# Mutating a minibinder against SepF

The target is the cell division protein SepF from a Thermoplasmata archaeon.

Target sequence: MAKSGILRRHHGAETLEEGSFLDLGAMGFEGEDSPLGSRGTVRMAEVLRYEDVGTYSKLAYQGDIVVLDYTSIANDQVAMRRMSLDLKNVSKDIGGDVAGIAKNLICITPAGVRVDRQKLRPTL

Starting binder sequence: SSEEERREFASLLISSLMALSEGGVEAAPQVVEAFKEFAGKNKPKFRAYARVFFQLVKMIFPDNKELIDAVEKQLKKAAS

A model of the two together, with the target as the first chain:
């Protein structure tokens, strides 16, 4: 059935590992649209150098949630500063959000998706 | 609308992953309850969204078997 086209049409070859992408829009929802639809997929991508941020940010402009694994550059202070500045600019441009979600993982959300940083609490 | 629902799910998804990262196993009941509230009475909706969420939990926390098991147990309980 229809698959996400963006991962399969990976021309211009970035340093992305094919095994590091997860297209949640195609997962297990045969006969129905996924909760995220054919647009607004969640992309998980490995950052090998700070320039990769620009490439992956394009996906967030297109409506995807992008999860960047920056483990490879986490100990490079110059690269981390460049990445952080780039992400700050992306957040402003898109009107989405940029948030750390786990160790060495940063999420970029598209326009209209805000990350609620309040902890989930039971109502008592 | 369908578009608004997808955005709301995306926000909840990310917030839930952050909560699990910070709180570990102890956050699992609260996170699953949030998905249950999001789905309301619509069991097929809950199951579809829970499936996506659980796959991400396994991808993001692949070595945290205790967390994966706890989330799975909570999701199964909420789906029944």
């Amino acid at each position: 059935m229809a698959k996400s086209g963006i991962l399969r049409r990976h021309h211009g070859a970035e340093t992305l590992e094919e095994g590091s992408f997860l297209d949640l829009g195609a997962m297990g929802f045969e006969g129905e649209d996924s909760p995220l639809g054919s647009r607004g997929t969640v992309r998980m991508a490995e950052v090998l150098r700070y320039e990769d941020v620009g490439t992956y940010s394009k996906l967030a402009y297109q409506g995807d949630i992008v999860v960047l694994d920056y483990t490879s550059i986490a100990n490079d202070q110059v690269a981390m500063r460049r990445m952080s500045l780039d992400l700050k600019n992306v957040s402003k441009d898109i009107g989405g959000d940029v948030a750390g979600i786990a160790k060495n993982l940063i999420c970029i959300t598209p326009a209209g998706v805000r990350v609620d940083r309040q902890k989930l609490r039971p109502t008592l | 609308s369908s578009e608004e629902e997808r955005r709301e799910f995306a926000s909840l998804l990310i917030s839930s992953l952050m909560a699990l990262s910070e709180g570990g196993v102890e956050a699992a009941p609260q996170v699953v309850e949030a998905f249950k509230e999001f789905a309301g009475k619509n069991k097929p909706k809950f199951r579809a969204y829970a499936r996506v969420f659980f796959q991400l939990v396994k991808m993001i926390f692949p070595d945290n078997k205790e967390l994966i098991d706890a989330v799975e147990k909570q999701l199964k309980k909420a789906a029944s």

Each mutation's effect is inferred from a predicted complex, so structures and outcomes alike are computed, not measured.

## Helix 3 and the SepF loop around Phe29

Trial 1 makes Ser21→Asn in binder helix 1, with Pro44→Arg and Arg51→Val in helix 3. The starting design cannot be placed reliably on SepF, so the old contacts are unknown. Predicted affinity is higher, and this variant becomes the template, the running best on which mutations are made. Asn21 lies against SepF Ile101 and Ala102, Arg44 forms a salt bridge with SepF Glu32, and Val51 meets SepF Phe29. Charge pairing, hydrophobic contact and removing a helical proline could each contribute.

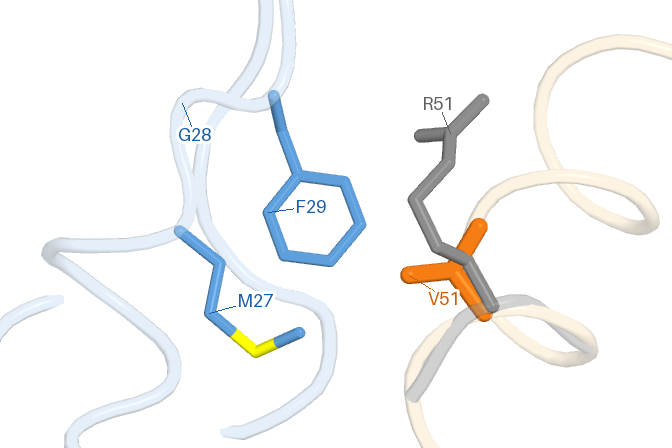
Arg51→Val near SepF Met27 and Phe29, with the old side chain gray, the new one orange and target residues blue. The close-ups each come from a single predicted structure, whose polar contacts are dashed; the text counts only contacts that most of the models share.

Trial 2 tries Phe9→Met, Ala48→Phe and Ile60→Met. In the template, Phe9 touches SepF Pro35 and Leu36; Ala48, SepF Phe29 and Pro35; and Ile60, SepF Met44, Ile101 and Leu105. The variant ranks far lower. It has no dependable pose, perhaps because a rigid ring at position 48 crowds the loop.

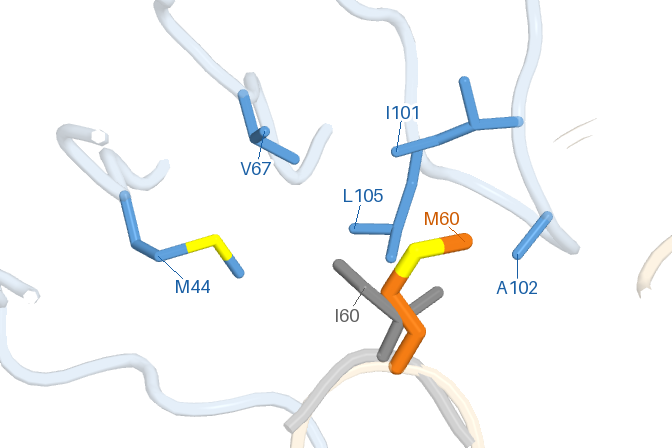
Ile60→Met, laid onto the template's pose, near SepF Met44, Ile101 and Leu105.

Trial 3 combines Phe9→Trp at SepF Pro35 and Leu36, Arg44→Met at the salt bridge, and Leu56→Tyr, where leucine touches SepF Leu22 and Val42. Predicted affinity is lower, and the placement is uncertain. Methionine cannot pair with a negative charge, and the larger aromatics may fit poorly.

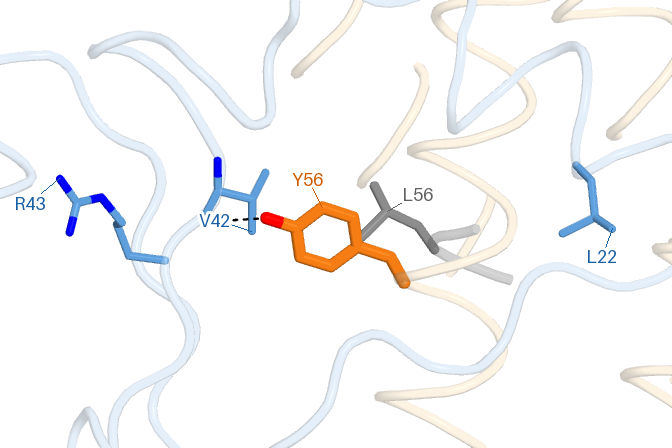
Leu56→Tyr beside SepF Leu22, Val42 and Arg43.

## The SepF strands and the loop around Asp116

Trial 4 makes Ser15→Asn, Gln30→Asn and Phe61→Arg. Ser15 hydrogen-bonds to the backbone of SepF Asp116. Gln30, in helix 2, touches SepF Leu120 and bonds to the backbone of SepF Arg121, while Phe61, in a loop, grazes SepF Ile101 and Ala102. The design ranks lower, with no reliable pose. Both asparagines change the reach of a polar group, which may break those bonds.

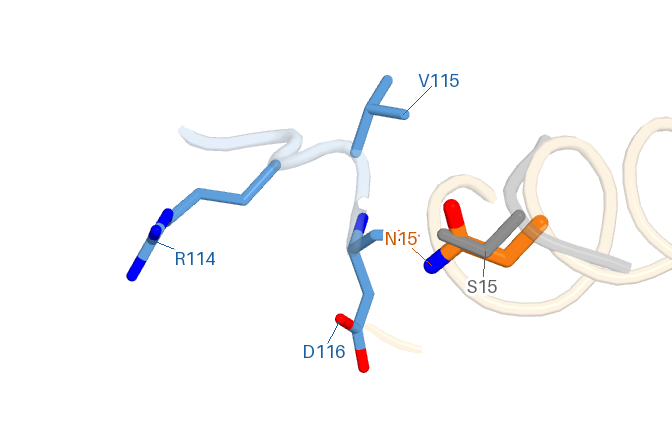
Ser15→Asn beside SepF Arg114, Val115 and Asp116.

Trial 5 introduces Arg7→Lys, Met59→Phe and Ile60→Val. Arg7 rests on SepF Gly112 and Val113, Met59 on SepF Leu22 and Met44, and Ile60 on the target's hydrophobic strands. Predicted affinity comes out lower. Lys7 keeps arginine's partners, but Phe59 retains only SepF Met44 and Val60 only SepF Leu105. The binder shifts, and its Met18 leaves SepF Ala99, so thinner packing across the strands is a possible cause.

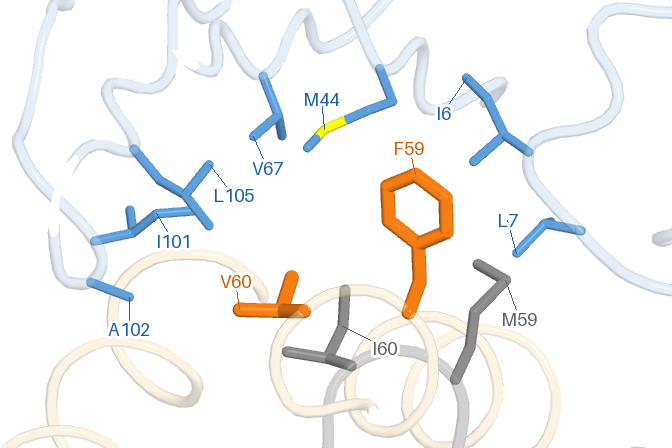
Ile60→Val and Met59→Phe near SepF Met44, Ile101 and Leu105.

Trial 6 makes Met59→Lys alone, at the helix 3 contact with SepF Leu22 and Met44. It ranks higher and becomes the template. Lys59 touches just SepF Met44, and binder Ile60 loses SepF Ile101, so the contacts do not explain the gain. Lysine may suit a partly exposed site, with its carbon chain against the target and its charge in water.

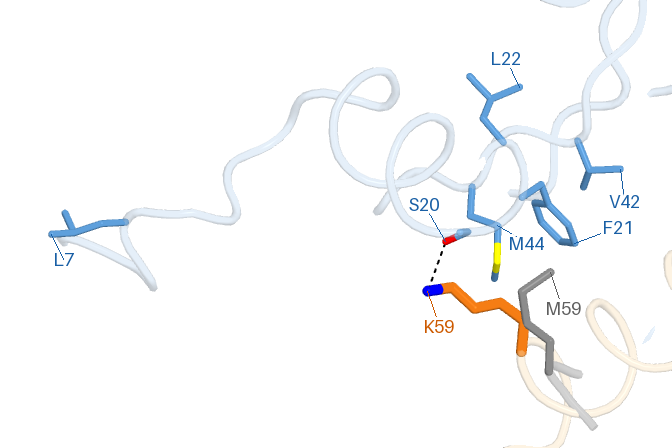
Met59→Lys near SepF Leu22, Val42 and Met44.

Trial 7 pairs Arg7→Phe, beside SepF Gly112 and Val113, with Ser15→Ala, at the bond to SepF Asp116. Predicted affinity is far lower, and no clear pose emerges. Alanine lacks the bonding hydroxyl, and phenylalanine may be a poor partner for the loop's polar backbone.

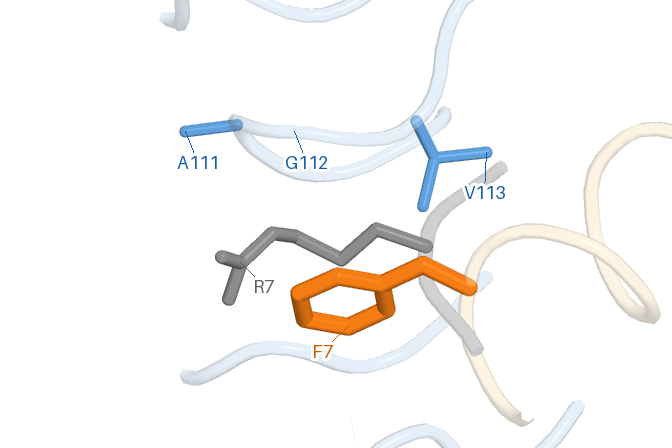
Arg7→Phe beside SepF Ala111, Gly112 and Val113.

Trial 8 makes Ser15→Arg, Met18→Val and Gln55→Met. Besides the serine's bond, these involve Met18's contact with SepF Ala99, Ile101 and Val115, and Gln55's faint contact with SepF Leu24. The variant ranks far lower and cannot be placed with confidence. Arginine is probably too long to replace serine, and valine may fall short of the strands.

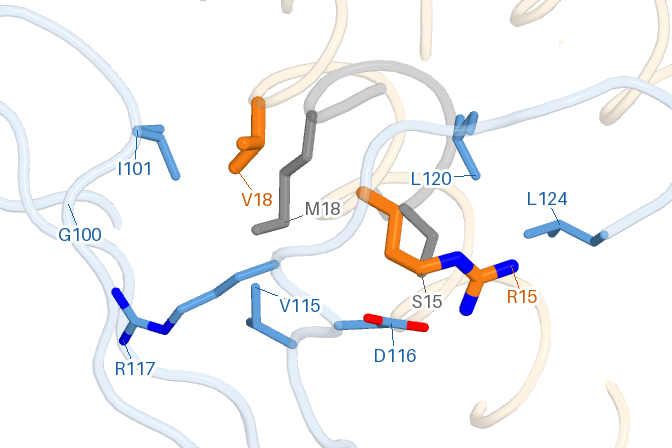
Met18→Val and Ser15→Arg near SepF Ile101, Val115 and Asp116.

Trial 9 tries Val31→Leu, Lys59→Gln and Ile60→Met. Val31 brushes SepF Leu120, Lys59 touches SepF Met44, and Ile60 touches SepF Met44 and Leu105. Predicted affinity is much lower. Met60 adds SepF Val67 and Ile101, Gln59 keeps lysine's partner, and Leu31 makes no lasting contact. Elsewhere, binder Met18 loses SepF Ala99 and binder Gln30 loses SepF Leu120. Those losses, or the missing charge, may outweigh the added packing.

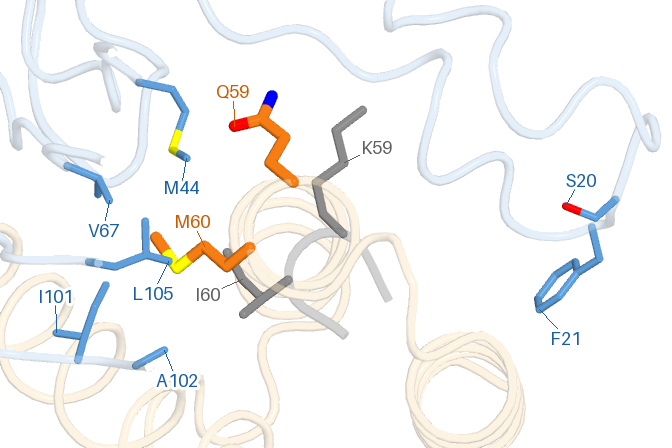
Ile60→Met and Lys59→Gln near SepF Met44, Val67 and Ile101.

## Around SepF Pro35 and Ala111

Trial 10 combines Leu13→Val, Ala34→Trp and Ala48→Val, whose template residues meet SepF Leu36, Leu120 (lightly) and Phe29, respectively. It ranks far lower, leaving no trustworthy pose. Valine's branching near the backbone may destabilize the helices, and tryptophan adds considerable bulk.

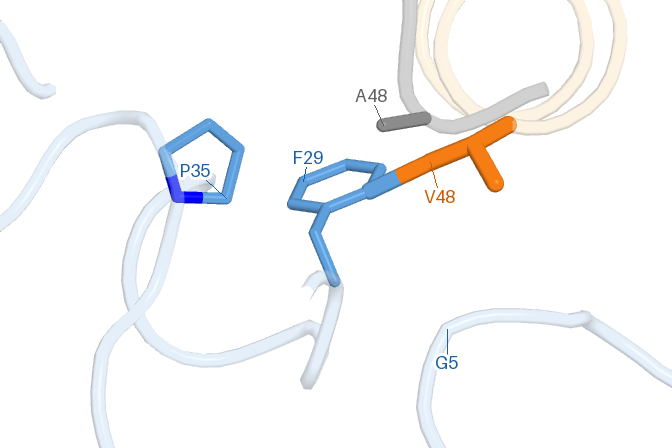
Ala48→Val near SepF Phe29 and Pro35.

Trial 11 makes Val52→Met, at SepF Phe29 and Pro35, and Leu56→Tyr, at SepF Val42. Predicted affinity is far lower. Tyr56 gains a hydrogen bond to the backbone of SepF Val42, while Met52 trades SepF Phe29 for Leu36. Binder Arg6, Phe9 and Ala48 lose SepF Gly37, Pro35 and Phe29, respectively, suggesting that the larger side chains displace this loop.

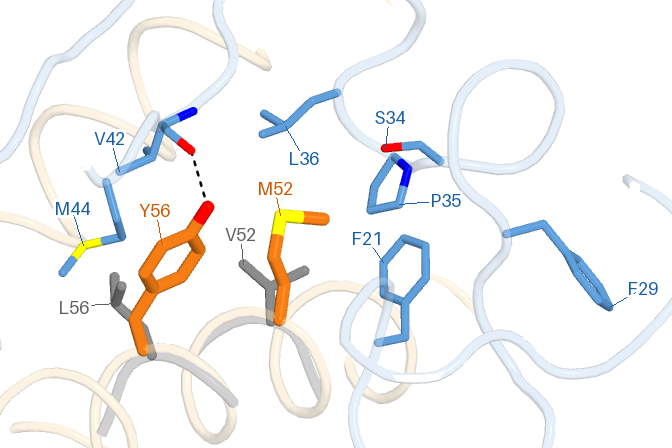
Val52→Met and Leu56→Tyr near SepF Phe29, Pro35 and Val42.

Trial 12 introduces Arg7→Gln, at SepF Gly112 and Val113, and Arg47→Leu, where arginine has no consistent partner. The variant ranks higher, and both mutations join the template. Gln7 keeps the old contacts and hydrogen-bonds to the backbone of SepF Ala111, while Leu47 reaches SepF Leu7 and Leu22. Either the new bond or the leucine cluster could explain the gain.

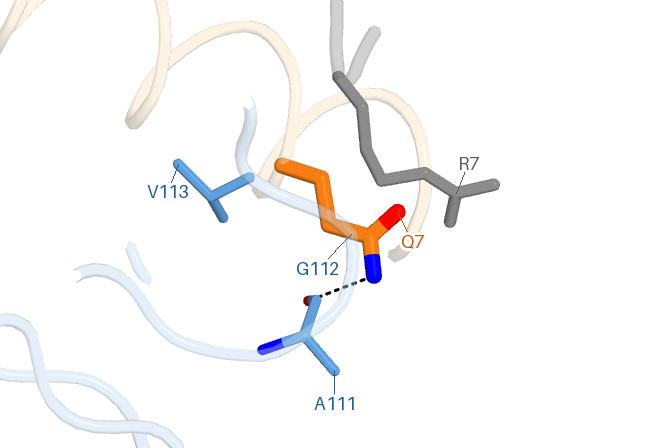
Arg7→Gln beside SepF Ala111, Gly112 and Val113.

Trial 13 makes Ala48→Met, at SepF Phe29 and Pro35, and Phe54→Tyr, at SepF Leu24. Predicted affinity is higher, so both are carried forward. Met48 touches only SepF Pro35, Tyr54 has no persistent contact, and binder Val52 regains SepF Phe29, lost in the previous trial. These contacts offer no clear explanation.

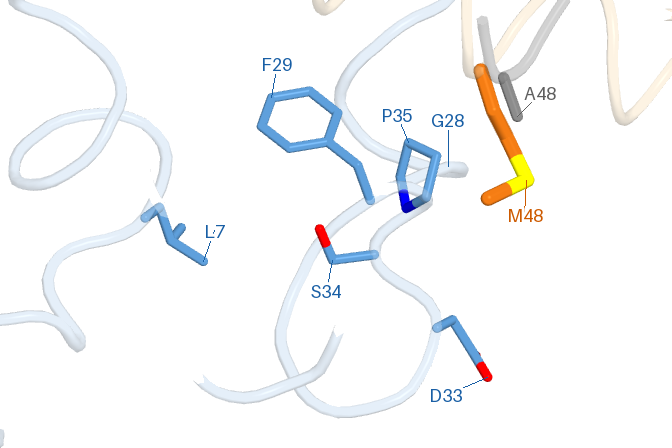
Ala48→Met near SepF Phe29, Asp33 and Pro35.

## The hydrophobic strands and their bordering loops

Trial 14 makes only Ile14→Val, where helix 1 meets SepF Cys107 and Val115. The design ranks far lower. Valine keeps both partners, but binder Met48 loses SepF Pro35 and binder Ile60 loses SepF Val67. Isoleucine's extra carbon may fill hydrophobic space that helps seat the whole binder.

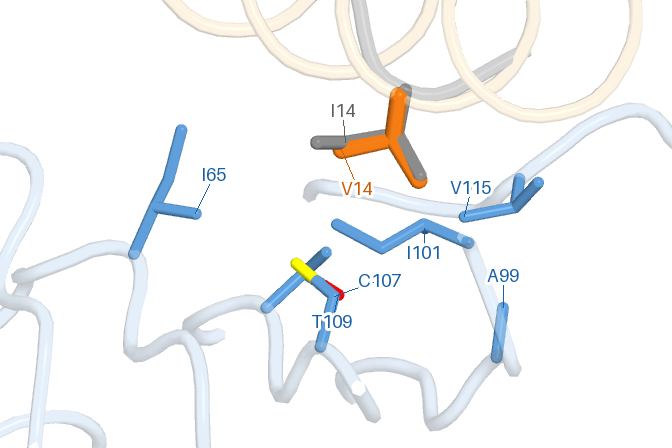
Ile14→Val among SepF Ile65, Cys107 and Val115.

Trial 15 combines Phe53→Leu, Leu56→Thr and Ile60→Val. Phe53 has no regular target contact, Leu56 touches SepF Val42, and Ile60 touches SepF Val67, Ile101 and Leu105. Predicted affinity is higher, and this becomes the template. Thr56 keeps leucine's partner, Leu53 stays off the target, and Val60 only skims the strands. Binder Ile14 gains SepF Thr109, Val51 gains SepF Met27, and Arg44's salt bridge reappears, although helix 1 loses some other contacts. Smaller side chains may let helix 3 settle differently. Val60 also appears in the lower-ranking trial 5, so it earns no credit alone.

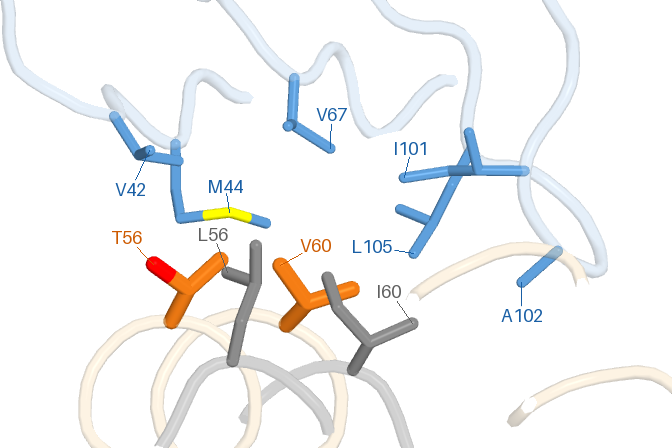
Ile60→Val and Leu56→Thr near SepF Val42, Met44 and Leu105.

Trial 16 tries Gln7→His, Ala10→Leu and Lys59→Tyr. Gln7 bonds to SepF Ala111, Ala10 touches SepF Val113, and Lys59 lies on SepF Met44 while now bonding to the backbone of SepF Val42. The variant ranks much lower. His7 bonds to SepF Gly112 instead, Leu10 adds SepF Leu36 and Ile65, and Tyr59 bonds to the backbone of SepF Ser20, Phe21, Val42 and Met44. However, the binder moves, pulling its Ile14 from SepF Thr109 and its Val52 from SepF Phe29 and Pro35. The added bulk seems to cost overall fit.

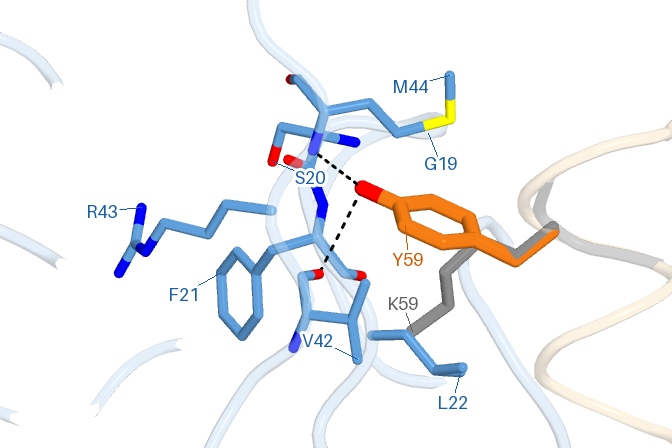
Lys59→Tyr, with the old binder laid onto the new pose, near SepF Ser20, Phe21, Val42 and Met44.

Trial 17 makes Ser16→Ile, where serine grazes SepF Leu120, and Met48→Ile, where methionine now spans SepF Phe29, Glu32 and Pro35. Predicted affinity is lower. Ile16 rests on SepF Leu120, but Ile48 keeps only SepF Pro35, the pose changes, and Arg44's salt bridge breaks. Branched isoleucine may follow this loop less well than flexible methionine.

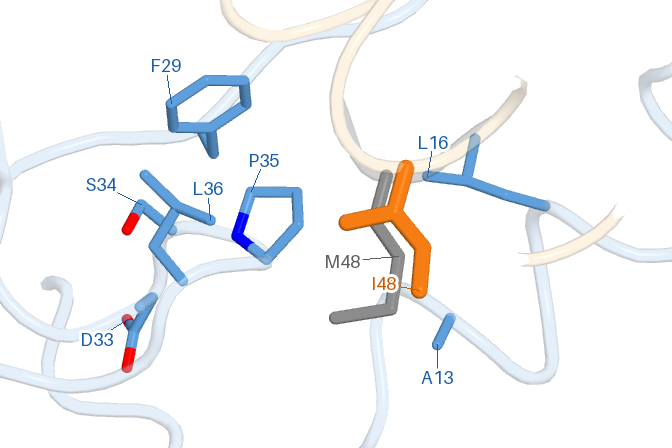
Met48→Ile near SepF Phe29, Pro35 and Leu36.

## The whole interface

The best design comes from trial 15 and carries the mutations of trials 1, 6, 12, 13 and 15. It ranks far higher than the start, with a confidently predicted interface.

Final binder sequence: SSEEERQEFASLLISSLMALNEGGVEAAPQVVEAFKEFAGKNKRKFLMYAVVLYQTVKKVFPDNKELIDAVEKQLKKAAS

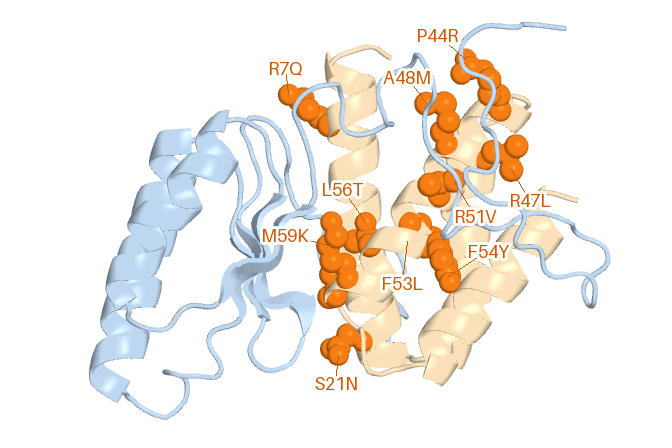
The final complex, with SepF pale blue, the binder pale orange and side chains that differ from the start as orange spheres.

On binder helix 1, the predictions favor isoleucine at position 14, against SepF Ile65, Cys107, Thr109 and Val115. They also favor polar groups that reach the target's backbone: Gln7 to SepF Ala111, Ser15 to SepF Asp116 and, from helix 2, Gln30 to SepF Leu120.

For the SepF loop from Met27 to Leu36, they favor hydrophobic cover from binder Phe9, Met48, Val51 and Val52, with positive Arg44 opposite SepF Glu32. Near SepF Val42 and Met44, they favor flexible Lys59 alongside compact Thr56 and Val60.

The predictions argue against shortening binder Ile14, replacing Ser15, or placing aromatics at 7, 56 or 59, methionine at 60, or phenylalanine, valine or isoleucine at 48. Only Met59→Lys and Ile14→Val are tested alone, so the other preferences are less certain. Added local contacts are no assurance of higher predicted affinity when established ones are lost elsewhere.